# Tuning a nanobody against nitrogen regulatory protein P-II

The starting design was a 115-residue nanobody, modeled against an acidic, largely helical face of nitrogen regulatory protein P-II. Every structure and binding effect described here was computed, and none was measured.

Target sequence: MRKIEAIIKPFKLDEVKEALHELGLQGITVIEAKGFGRQKGHTELYRGAEYIVDFLPKMKIEVVCPASLVERAVEAISAAARTGRIGDGKIFILPVEDVVRIRTGERGEDAI

Starting nanobody: QVQLVESGGALVQPGGSLRLSCAASGFTFPIRRMRWYRQAPGKEREWVAGMLVKFDYTSYEDSVKGRFTISRDDARNTVYLQMNSLKPEDTAVYYCNVLSGGKYWGQGTQVTVSS

Predicted starting complex, target first:
């Protein structure tokens, strides 16, 4: 099992949700976030150099899937979220030791 | 210039078959995702079928599973929707949608299933 954490531009949320649904991945969590990086924002001076620095709205999507679907999920998210411009985000792939469904106590892939 | 041209829509009897085509041209980026949508009169556009091109992974809306098949021909840069066992509720304008550096729509092709 793997956890996918995708940091994406907010306006791409619906397209990414649709892409994951088409893969049969239904248990997704969405978190509103703010990201810091090279995307346009306020200009500020740091150590004598000028940088564009700001926290910008992002969406974090979390989904756990079988290892066999990871590469399909990554392609689907990447295709859906890409604009080709700075700030498109990143996809993190993490191992998941186990999953427990709180309501039933089911474990592993049956609990996804 | 980027173009998507759908064709193959027709009037057909219930139980009949049609194959829709979506010819793609002018794309400078690889097509990564293909979808068919449909819109019946007075209704919102709905997703029908999709393909994740890298893996040839196909998916379908429940009401068309087993009846419709999405496919592609790379040599002709064309996407197909084979529609079998057509029902009156399949009557709609069918739209092709692709993702290739941007999202693009075709103009639609009318499918009418009626006695």
């Amino acid at each position: 099992m793997r956890k996918i954490e995708a940091i994406i531009k907010p306006f791409k949320l619906d397209e990414v949700k649709e892409a994951l649904h088409e893969l049969g991945l239904q248990g997704i969590t969405v978190i509103e976030a703010k990201g810091f990086g090279r995307q346009k924002g306020h200009t500020e001076l740091y150590r004598g150099a000028e940088y564009i620095v700001d926290f910008l709205p992002k969406m974090k999507i979390e989904v756990v899937c079988p290892a066999s679907l990871v590469e399909r999920a990554v392609e689907a998210i990447s295709a859906a979220a890409r604009t080709g411009r700075i700030g498109d985000g990143k996809i993190f792939i993490l191992p998941v030791e186990d999953v427990v469904r709180i309501r039933t106590g089911e474990r592993g892939e049956d609990a996804i | 210039q980027v173009q998507l041209v759908e064709s193959g829509g027709a009037l057909v009897q219930p139980g009949g078959s049609l194959r829709l085509s979506c010819a793609a041209s002018g794309f400078t980026f690889p097509i990564r995702r293909m979808r068919w949508y449909r819109q019946a009169p007075g209704k919102e556009r709905e997703w029908v079928a999709g393909m994740l091109v890298k893996f040839d992974y196909t998916s379908y809306e429940d009401s068309v599973k087993g009846r419709f098949t999405i496919s592609r021909d790379d040599a002709r840069n064309t996407v197909y929707l084979q529609m079998n066992s057509l029902k009156p509720e399949d009557t709609a304008v069918y739209y092709c949608n692709v993702l290739s550096g941007g999202k693009y729509w075709g103009q639609g092709t009318q499918v009418t299933v009626s006695s």

Numbering runs sequentially along each chain, without an antibody scheme. In CDR1, the binder's Arg32 formed a salt bridge with target Glu75, Arg33 with Glu15, and Arg35 with Glu15, Glu18 and Glu22. In CDR2, Leu52, Lys54, Phe55 and Tyr57 covered the target helix around Arg72 and Glu75. From CDR3, Leu99 rested on target Ala79 and Lys103 paired with Glu15, while framework Trp47 hydrogen-bonded to Glu22.

Each variant was made from the best design so far and compared with it. All mutations were in the binder.

## 1. Arginine 32 to tyrosine

Besides pairing with target Glu75, Arg32 hydrogen-bonded to Ser78, lay against Ala79 and sat near the like-charged Arg82. In the prediction, the change to tyrosine seemed to hurt. No reliable binding pose emerged, perhaps because a neutral ring cannot replace the salt bridge.

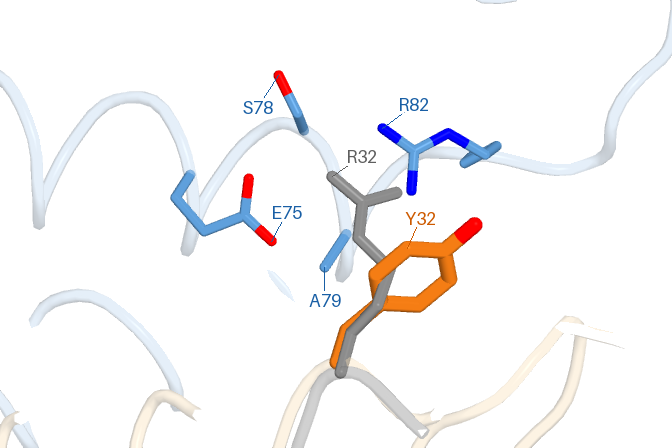
Arginine 32 to tyrosine near target Glu75, Ser78, Ala79 and Arg82, with the old side chain gray, the new one orange and target residues blue. In every panel, a dashed line is a polar contact in that particular model; some don't hold up in repeat predictions, and the text doesn't count them.

## 2. Arginine 32 to methionine, phenylalanine 55 to glycine

Arg32 held target Glu75, while Phe55 covered Glu71, Arg72 and Glu75. When both mutations were modeled, the complex was destabilized. Its geometry was uncertain, and either the missing charge or the missing ring could have been responsible.

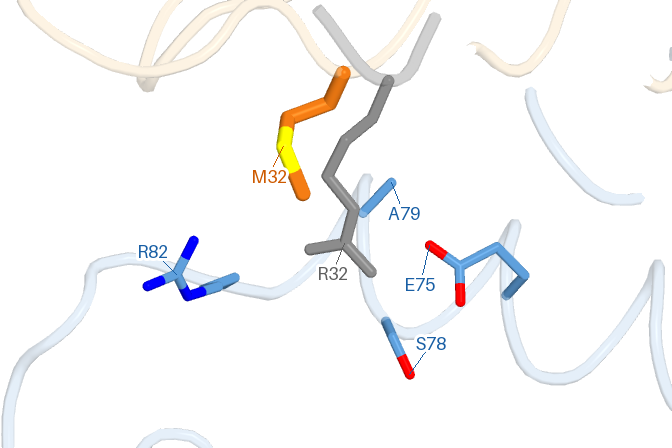
Arginine 32 to methionine beside target Glu75, Ser78, Ala79 and Arg82.

## 3. Arginine 35 to histidine

Arg35 bridged target Glu15, Glu18 and Glu22. With histidine introduced, binding was predicted to weaken sharply, and the nanobody could not be placed with confidence. Shorter and mostly uncharged, histidine was probably a poor partner for this acidic cluster.

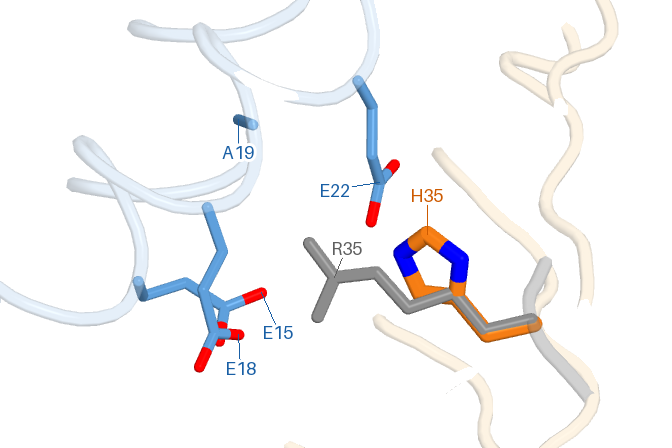
Arginine 35 to histidine, overlaid on the earlier pose, with target Glu15, Glu18, Ala19 and Glu22.

## 4. Phenylalanine 29 to glutamate, arginine 32 to tyrosine

Phe29, in CDR1, had no steady target contact, whereas Arg32 paired with Glu75. Together, the changes seemed to hurt predicted binding badly, leaving no dependable pose. Tyr32 had already been unfavorable alone, but this pair could not show what Glu29 would do by itself.

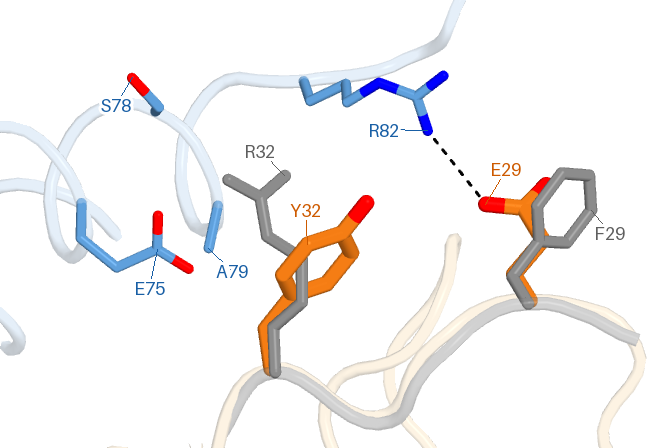
Phenylalanine 29 to glutamate and arginine 32 to tyrosine, with target Glu75, Ser78, Ala79 and Arg82.

## 5. Phenylalanine 55 to tyrosine, lysine 103 to phenylalanine

Phe55 lay across target Glu71, Arg72 and Glu75, and Lys103 paired with Glu15. When this variant was modeled, the complex was strongly destabilized and its arrangement unclear. The added hydroxyl at 55 could not be judged apart from the charge removed at 103.

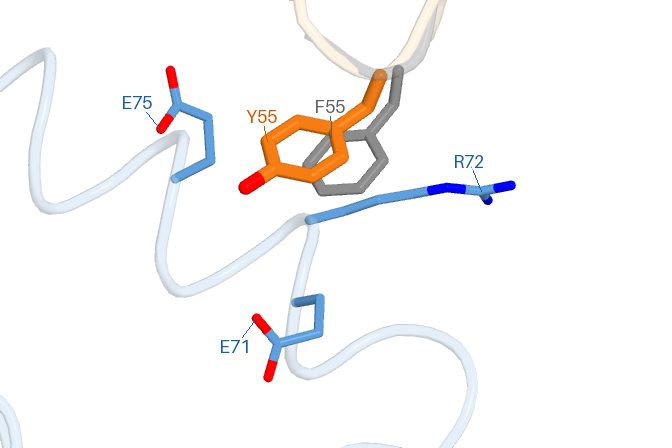
Phenylalanine 55 to tyrosine, overlaid on the earlier pose, with target Glu71, Arg72 and Glu75.

## 6. Phenylalanine 29 to glutamate

This time Phe29, which had no lasting hold on the target, was replaced alone. With glutamate introduced, binding was predicted to improve greatly.

Glu29 formed a salt bridge with target Arg82, and may also have eased the repulsion between that residue and the binder's Arg32. Elsewhere, Arg32 settled against Ser78 and Arg33 paired with Glu22, while Arg35 lost its bridge to Glu18. The contrast with variant 4 suggested that the benefit depended on keeping Arg32. This became the best design so far.

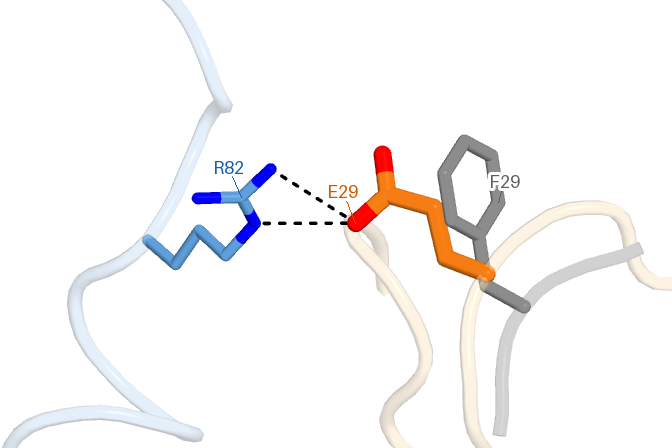
Phenylalanine 29 to glutamate beside target Arg82.

## 7. Glutamate 29 to leucine, glycine 101 to phenylalanine

Glu29 paired with target Arg82, and Gly101 in CDR3 only grazed Arg82 and Thr83. These changes seemed to hurt considerably in the prediction.

Phe101 lay against the target's Arg82, Thr83 and Gly84, but Leu29 hardly reached Arg82. The binder's Arg33 also lost its close fit against Glu22, and Leu99 left Ala79. The lost salt bridge was a plausible cause, although the new ring may have contributed.

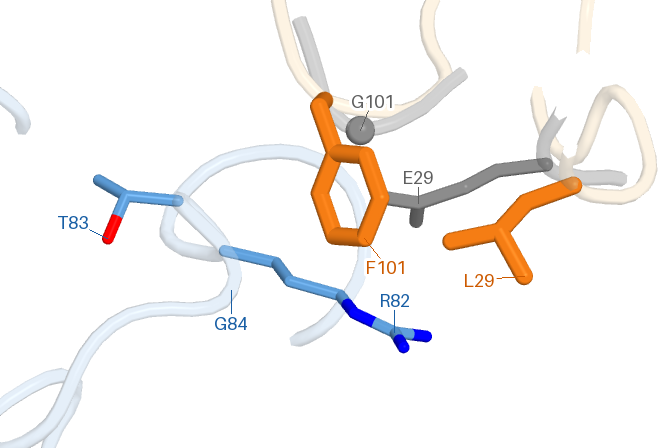
Glutamate 29 to leucine and glycine 101 to phenylalanine, with target Arg82, Thr83 and Gly84.

## 8. Leucine 99 to methionine

Leu99 rested on target Ala79 and Ala80. When methionine was modeled, the complex was essentially unaffected.

Met99 kept Ala80 and traded Ala79 for Glu15. The binder's Arg33 exchanged its close fit against Glu22 for contact with Ala79, and Arg35 regained Glu18. Either nonpolar side chain apparently suited the spot, and leucine was retained.

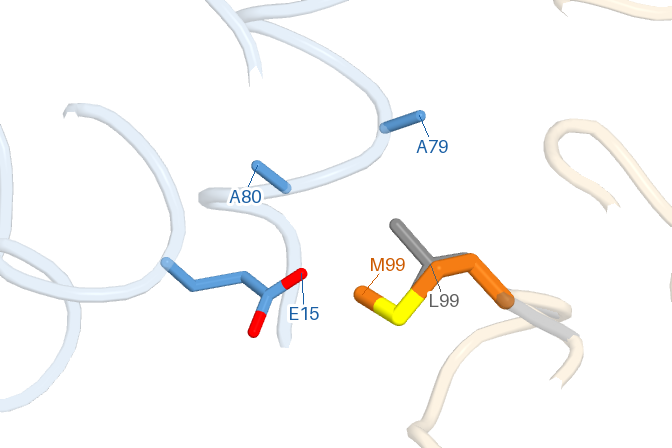
Leucine 99 to methionine among target Glu15, Ala79 and Ala80.

## 9. Arginine 35 to glutamate

Arg35 now lay against target Glu22 and formed a salt bridge with it. With the charge reversed, binding was expected to weaken severely. No convincing pose was found, consistent with repulsion between the new carboxylate and the target's glutamates.

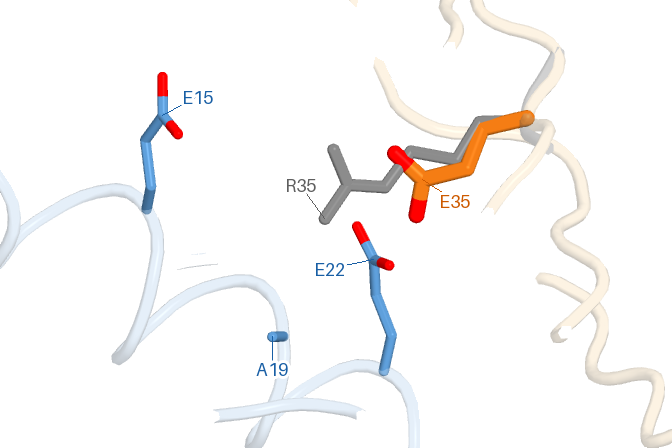
Arginine 35 to glutamate, overlaid on the earlier pose, with target Glu15, Ala19 and Glu22.

## 10. Arginine 33 to methionine, lysine 103 to serine

Arg33 formed a salt bridge with target Glu22, and Lys103 with Glu15. The double change seemed to help predicted binding.

Met33 nestled against target Ala19 and Ala76, while Ser103 only brushed Glu15. Covering a nonpolar patch between the helices may have outweighed the lost ion pairs, especially with Arg35 still holding Glu22. Neither mutation was tested alone, so they shared the credit. Both joined Glu29 in the best design so far.

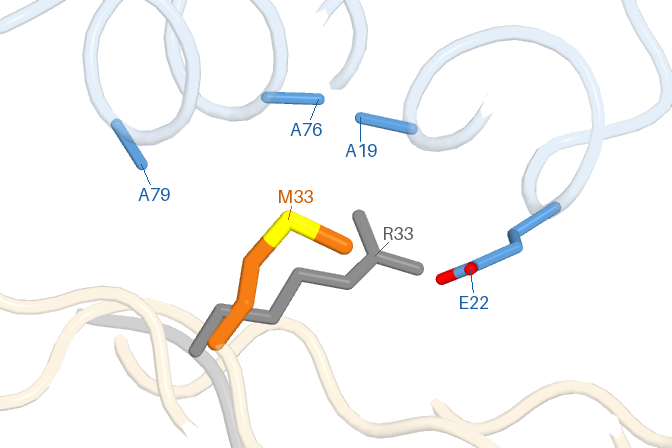
Arginine 33 to methionine among target Ala19, Glu22, Ala76 and Ala79.

## 11. Arginine 32 to leucine, serine 103 to aspartate

Arg32 engaged target Glu75, Ser78 and Ala79, while Ser103 had little contact with Glu15. When these mutations were modeled, the complex was greatly destabilized, with no trustworthy pose. Leucine could not pair with Glu75 and aspartate may have repelled Glu15, so either could have mattered.

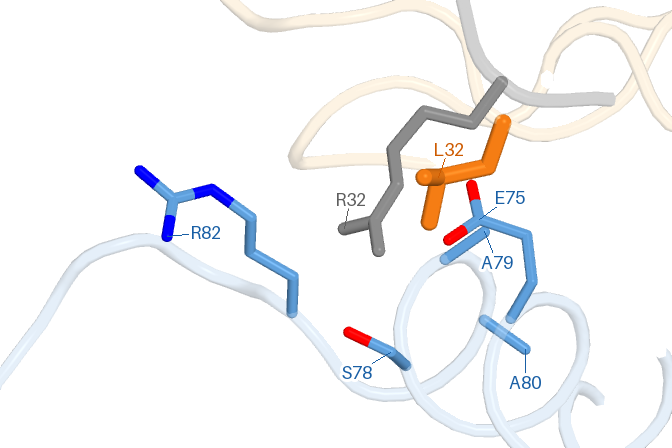
Arginine 32 to leucine, overlaid on the earlier pose, with target Glu75, Ser78, Ala79, Ala80 and Arg82.

## 12. Arginine 32 to tyrosine, serine 103 to lysine

Here Arg32, the partner of target Glu75, was replaced while Ser103, at the edge of Glu15, reverted to lysine. With both introduced, binding was predicted to weaken markedly.

Tyr32 touched Ala79 and hydrogen-bonded to Arg82, and Lys103 leaned on Glu15 and paired with Glu18. The binder's Met33 shifted from Ala76 to Ala79. These new contacts apparently did not offset losing the Glu75 bridge, though lysine's own effect was not isolated.

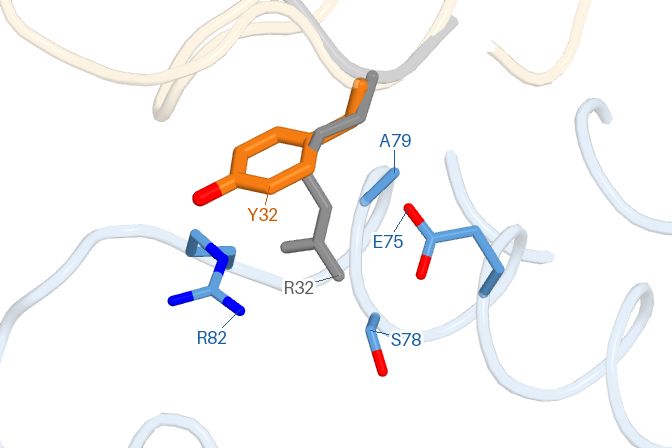
Arginine 32 to tyrosine with target Glu75, Ser78, Ala79 and Arg82.

## 13. Arginine 32 to asparagine

Arg32 offered a charge to target Glu75 and a hydrogen bond to Ser78. The asparagine change seemed to hurt in the model.

Asn32 hydrogen-bonded to Glu75 and still touched Ala79, but Ser78 was lost, and the binder's Arg35 fitted less closely against Glu22. As with the other replacements here, a neutral side chain appeared unable to match arginine's charge and reach.

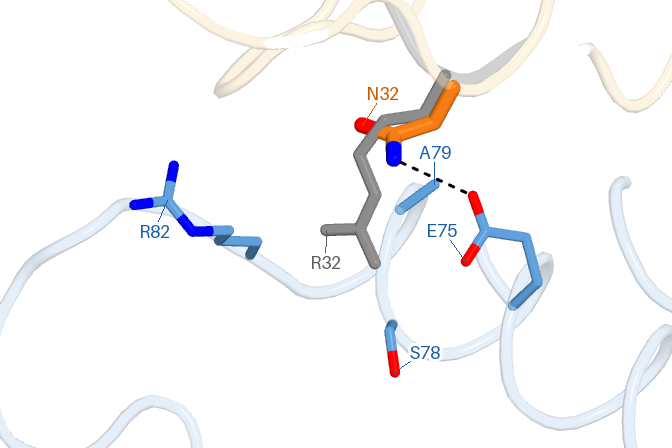
Arginine 32 to asparagine near target Glu75, Ser78, Ala79 and Arg82.

## 14. Serine 59 to glycine

Ser59, in CDR2, hydrogen-bonded to the backbone of target Glu22. When glycine was modeled, the complex was heavily destabilized and its pose unresolved. Removing the hydroxyl ruled out that bond, and glycine's flexibility may also have loosened the binder locally.

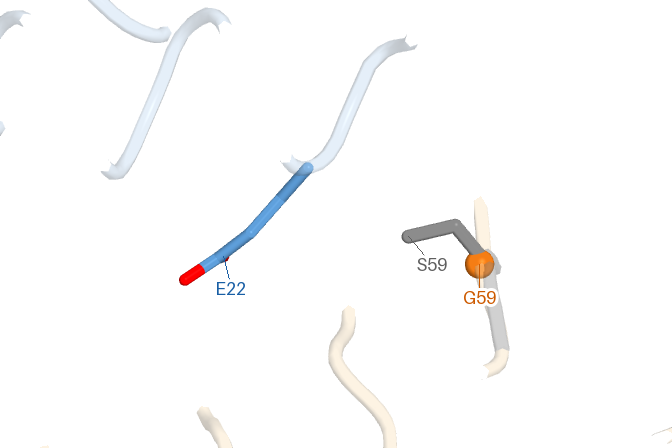
Serine 59 to glycine, overlaid on the earlier pose, with target Glu22.

## 15. Arginine 35 to asparagine, serine 103 to arginine

Arg35 paired with target Glu22, and Ser103 skimmed Glu15. With these substitutions, binding was predicted to fall steeply, and no pose could be trusted. Earlier results at 35 made that mutation the likelier cause, and a positive charge at 103 did not rescue the variant.

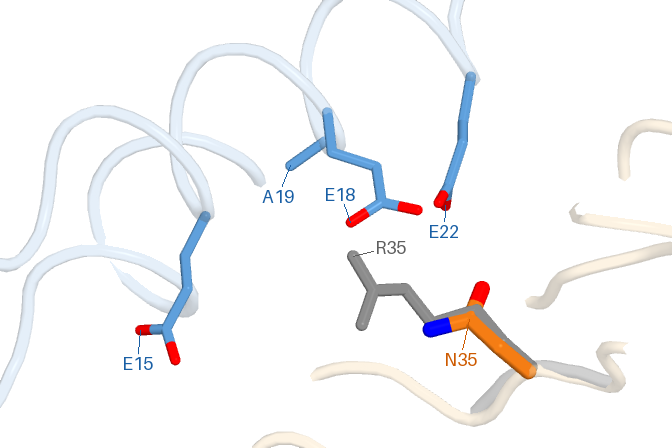
Arginine 35 to asparagine, overlaid on the earlier pose, with target Glu15, Glu18, Ala19 and Glu22.

## 16. Tyrosine 57 to histidine

Tyr57 lay against target Leu23 and Arg72. The change seemed to do little to predicted binding. His57 kept both contacts, and the binder's Met33 additionally reached Ala79. A smaller ring apparently sufficed, but with no clear gain, tyrosine stayed.

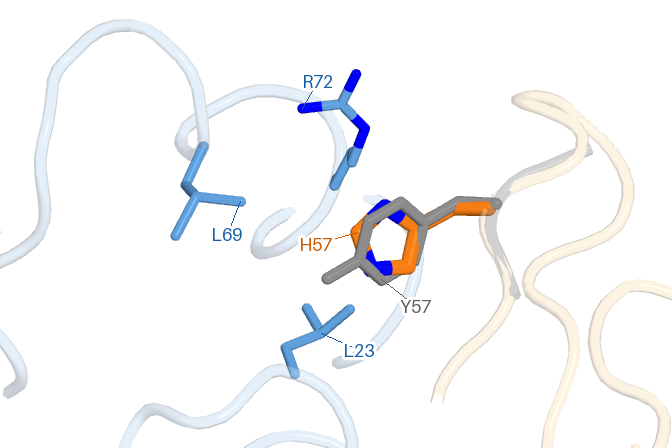
Tyrosine 57 to histidine beside target Leu23, Leu69 and Arg72.

## 17. Lysine 54 to histidine

Lys54 rested against target Glu75 without a salt bridge. When histidine was modeled, the complex was substantially destabilized and had no well-defined pose. That modest contact did not explain so large an effect, although lysine's charge may have suited the acidic surroundings.

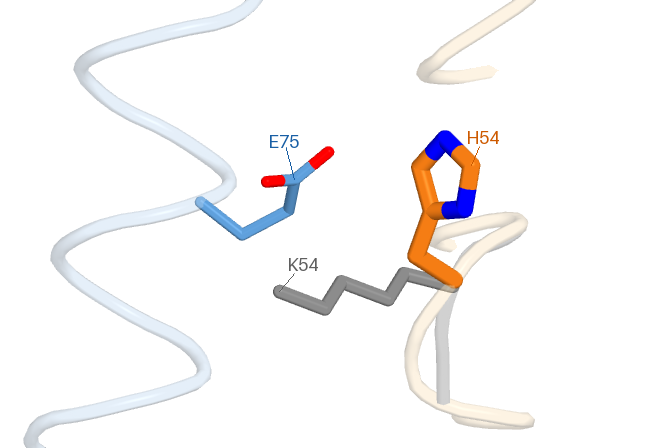
Lysine 54 to histidine, overlaid on the earlier pose, with target Glu75.

## The final design and what the target favors

The best design overall was variant 10, carrying phenylalanine 29 to glutamate, arginine 33 to methionine and lysine 103 to serine. It was predicted to bind far better than the start, with a confidently modeled interface.

Final nanobody: QVQLVESGGALVQPGGSLRLSCAASGFTEPIRMMRWYRQAPGKEREWVAGMLVKFDYTSYEDSVKGRFTISRDDARNTVYLQMNSLKPEDTAVYYCNVLSGGSYWGQGTQVTVSS

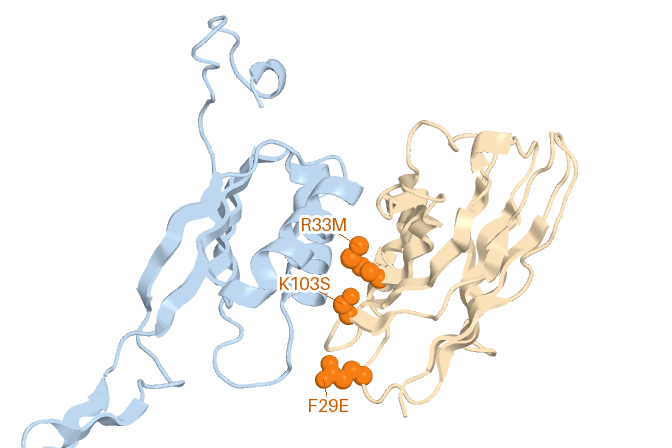
The final complex, with the target pale blue, the binder pale orange and side chains that differ from the start as orange spheres.

The predictions favored precisely placed charges on the binder: arginine at 32 for target Glu75, arginine at 35 for Glu22, and glutamate at 29 for Arg82. They also favored methionine at 33 over the target's Ala19 and Ala76, at least alongside serine at 103.

Around that core, they supported keeping Lys54 against Glu75 and Ser59 for its bond to the Glu22 backbone. The binder's Leu52 and Phe55 covered the helix around Arg72, and Tyr37 and Trp47 met the acidic patch around Glu22, though none was tested alone. Position 57 accepted tyrosine or histidine, and position 99 leucine or methionine.

Above all, the predictions argued against removing the positive charge at 32 or 35, or giving up the pairing at 29 for added nonpolar bulk.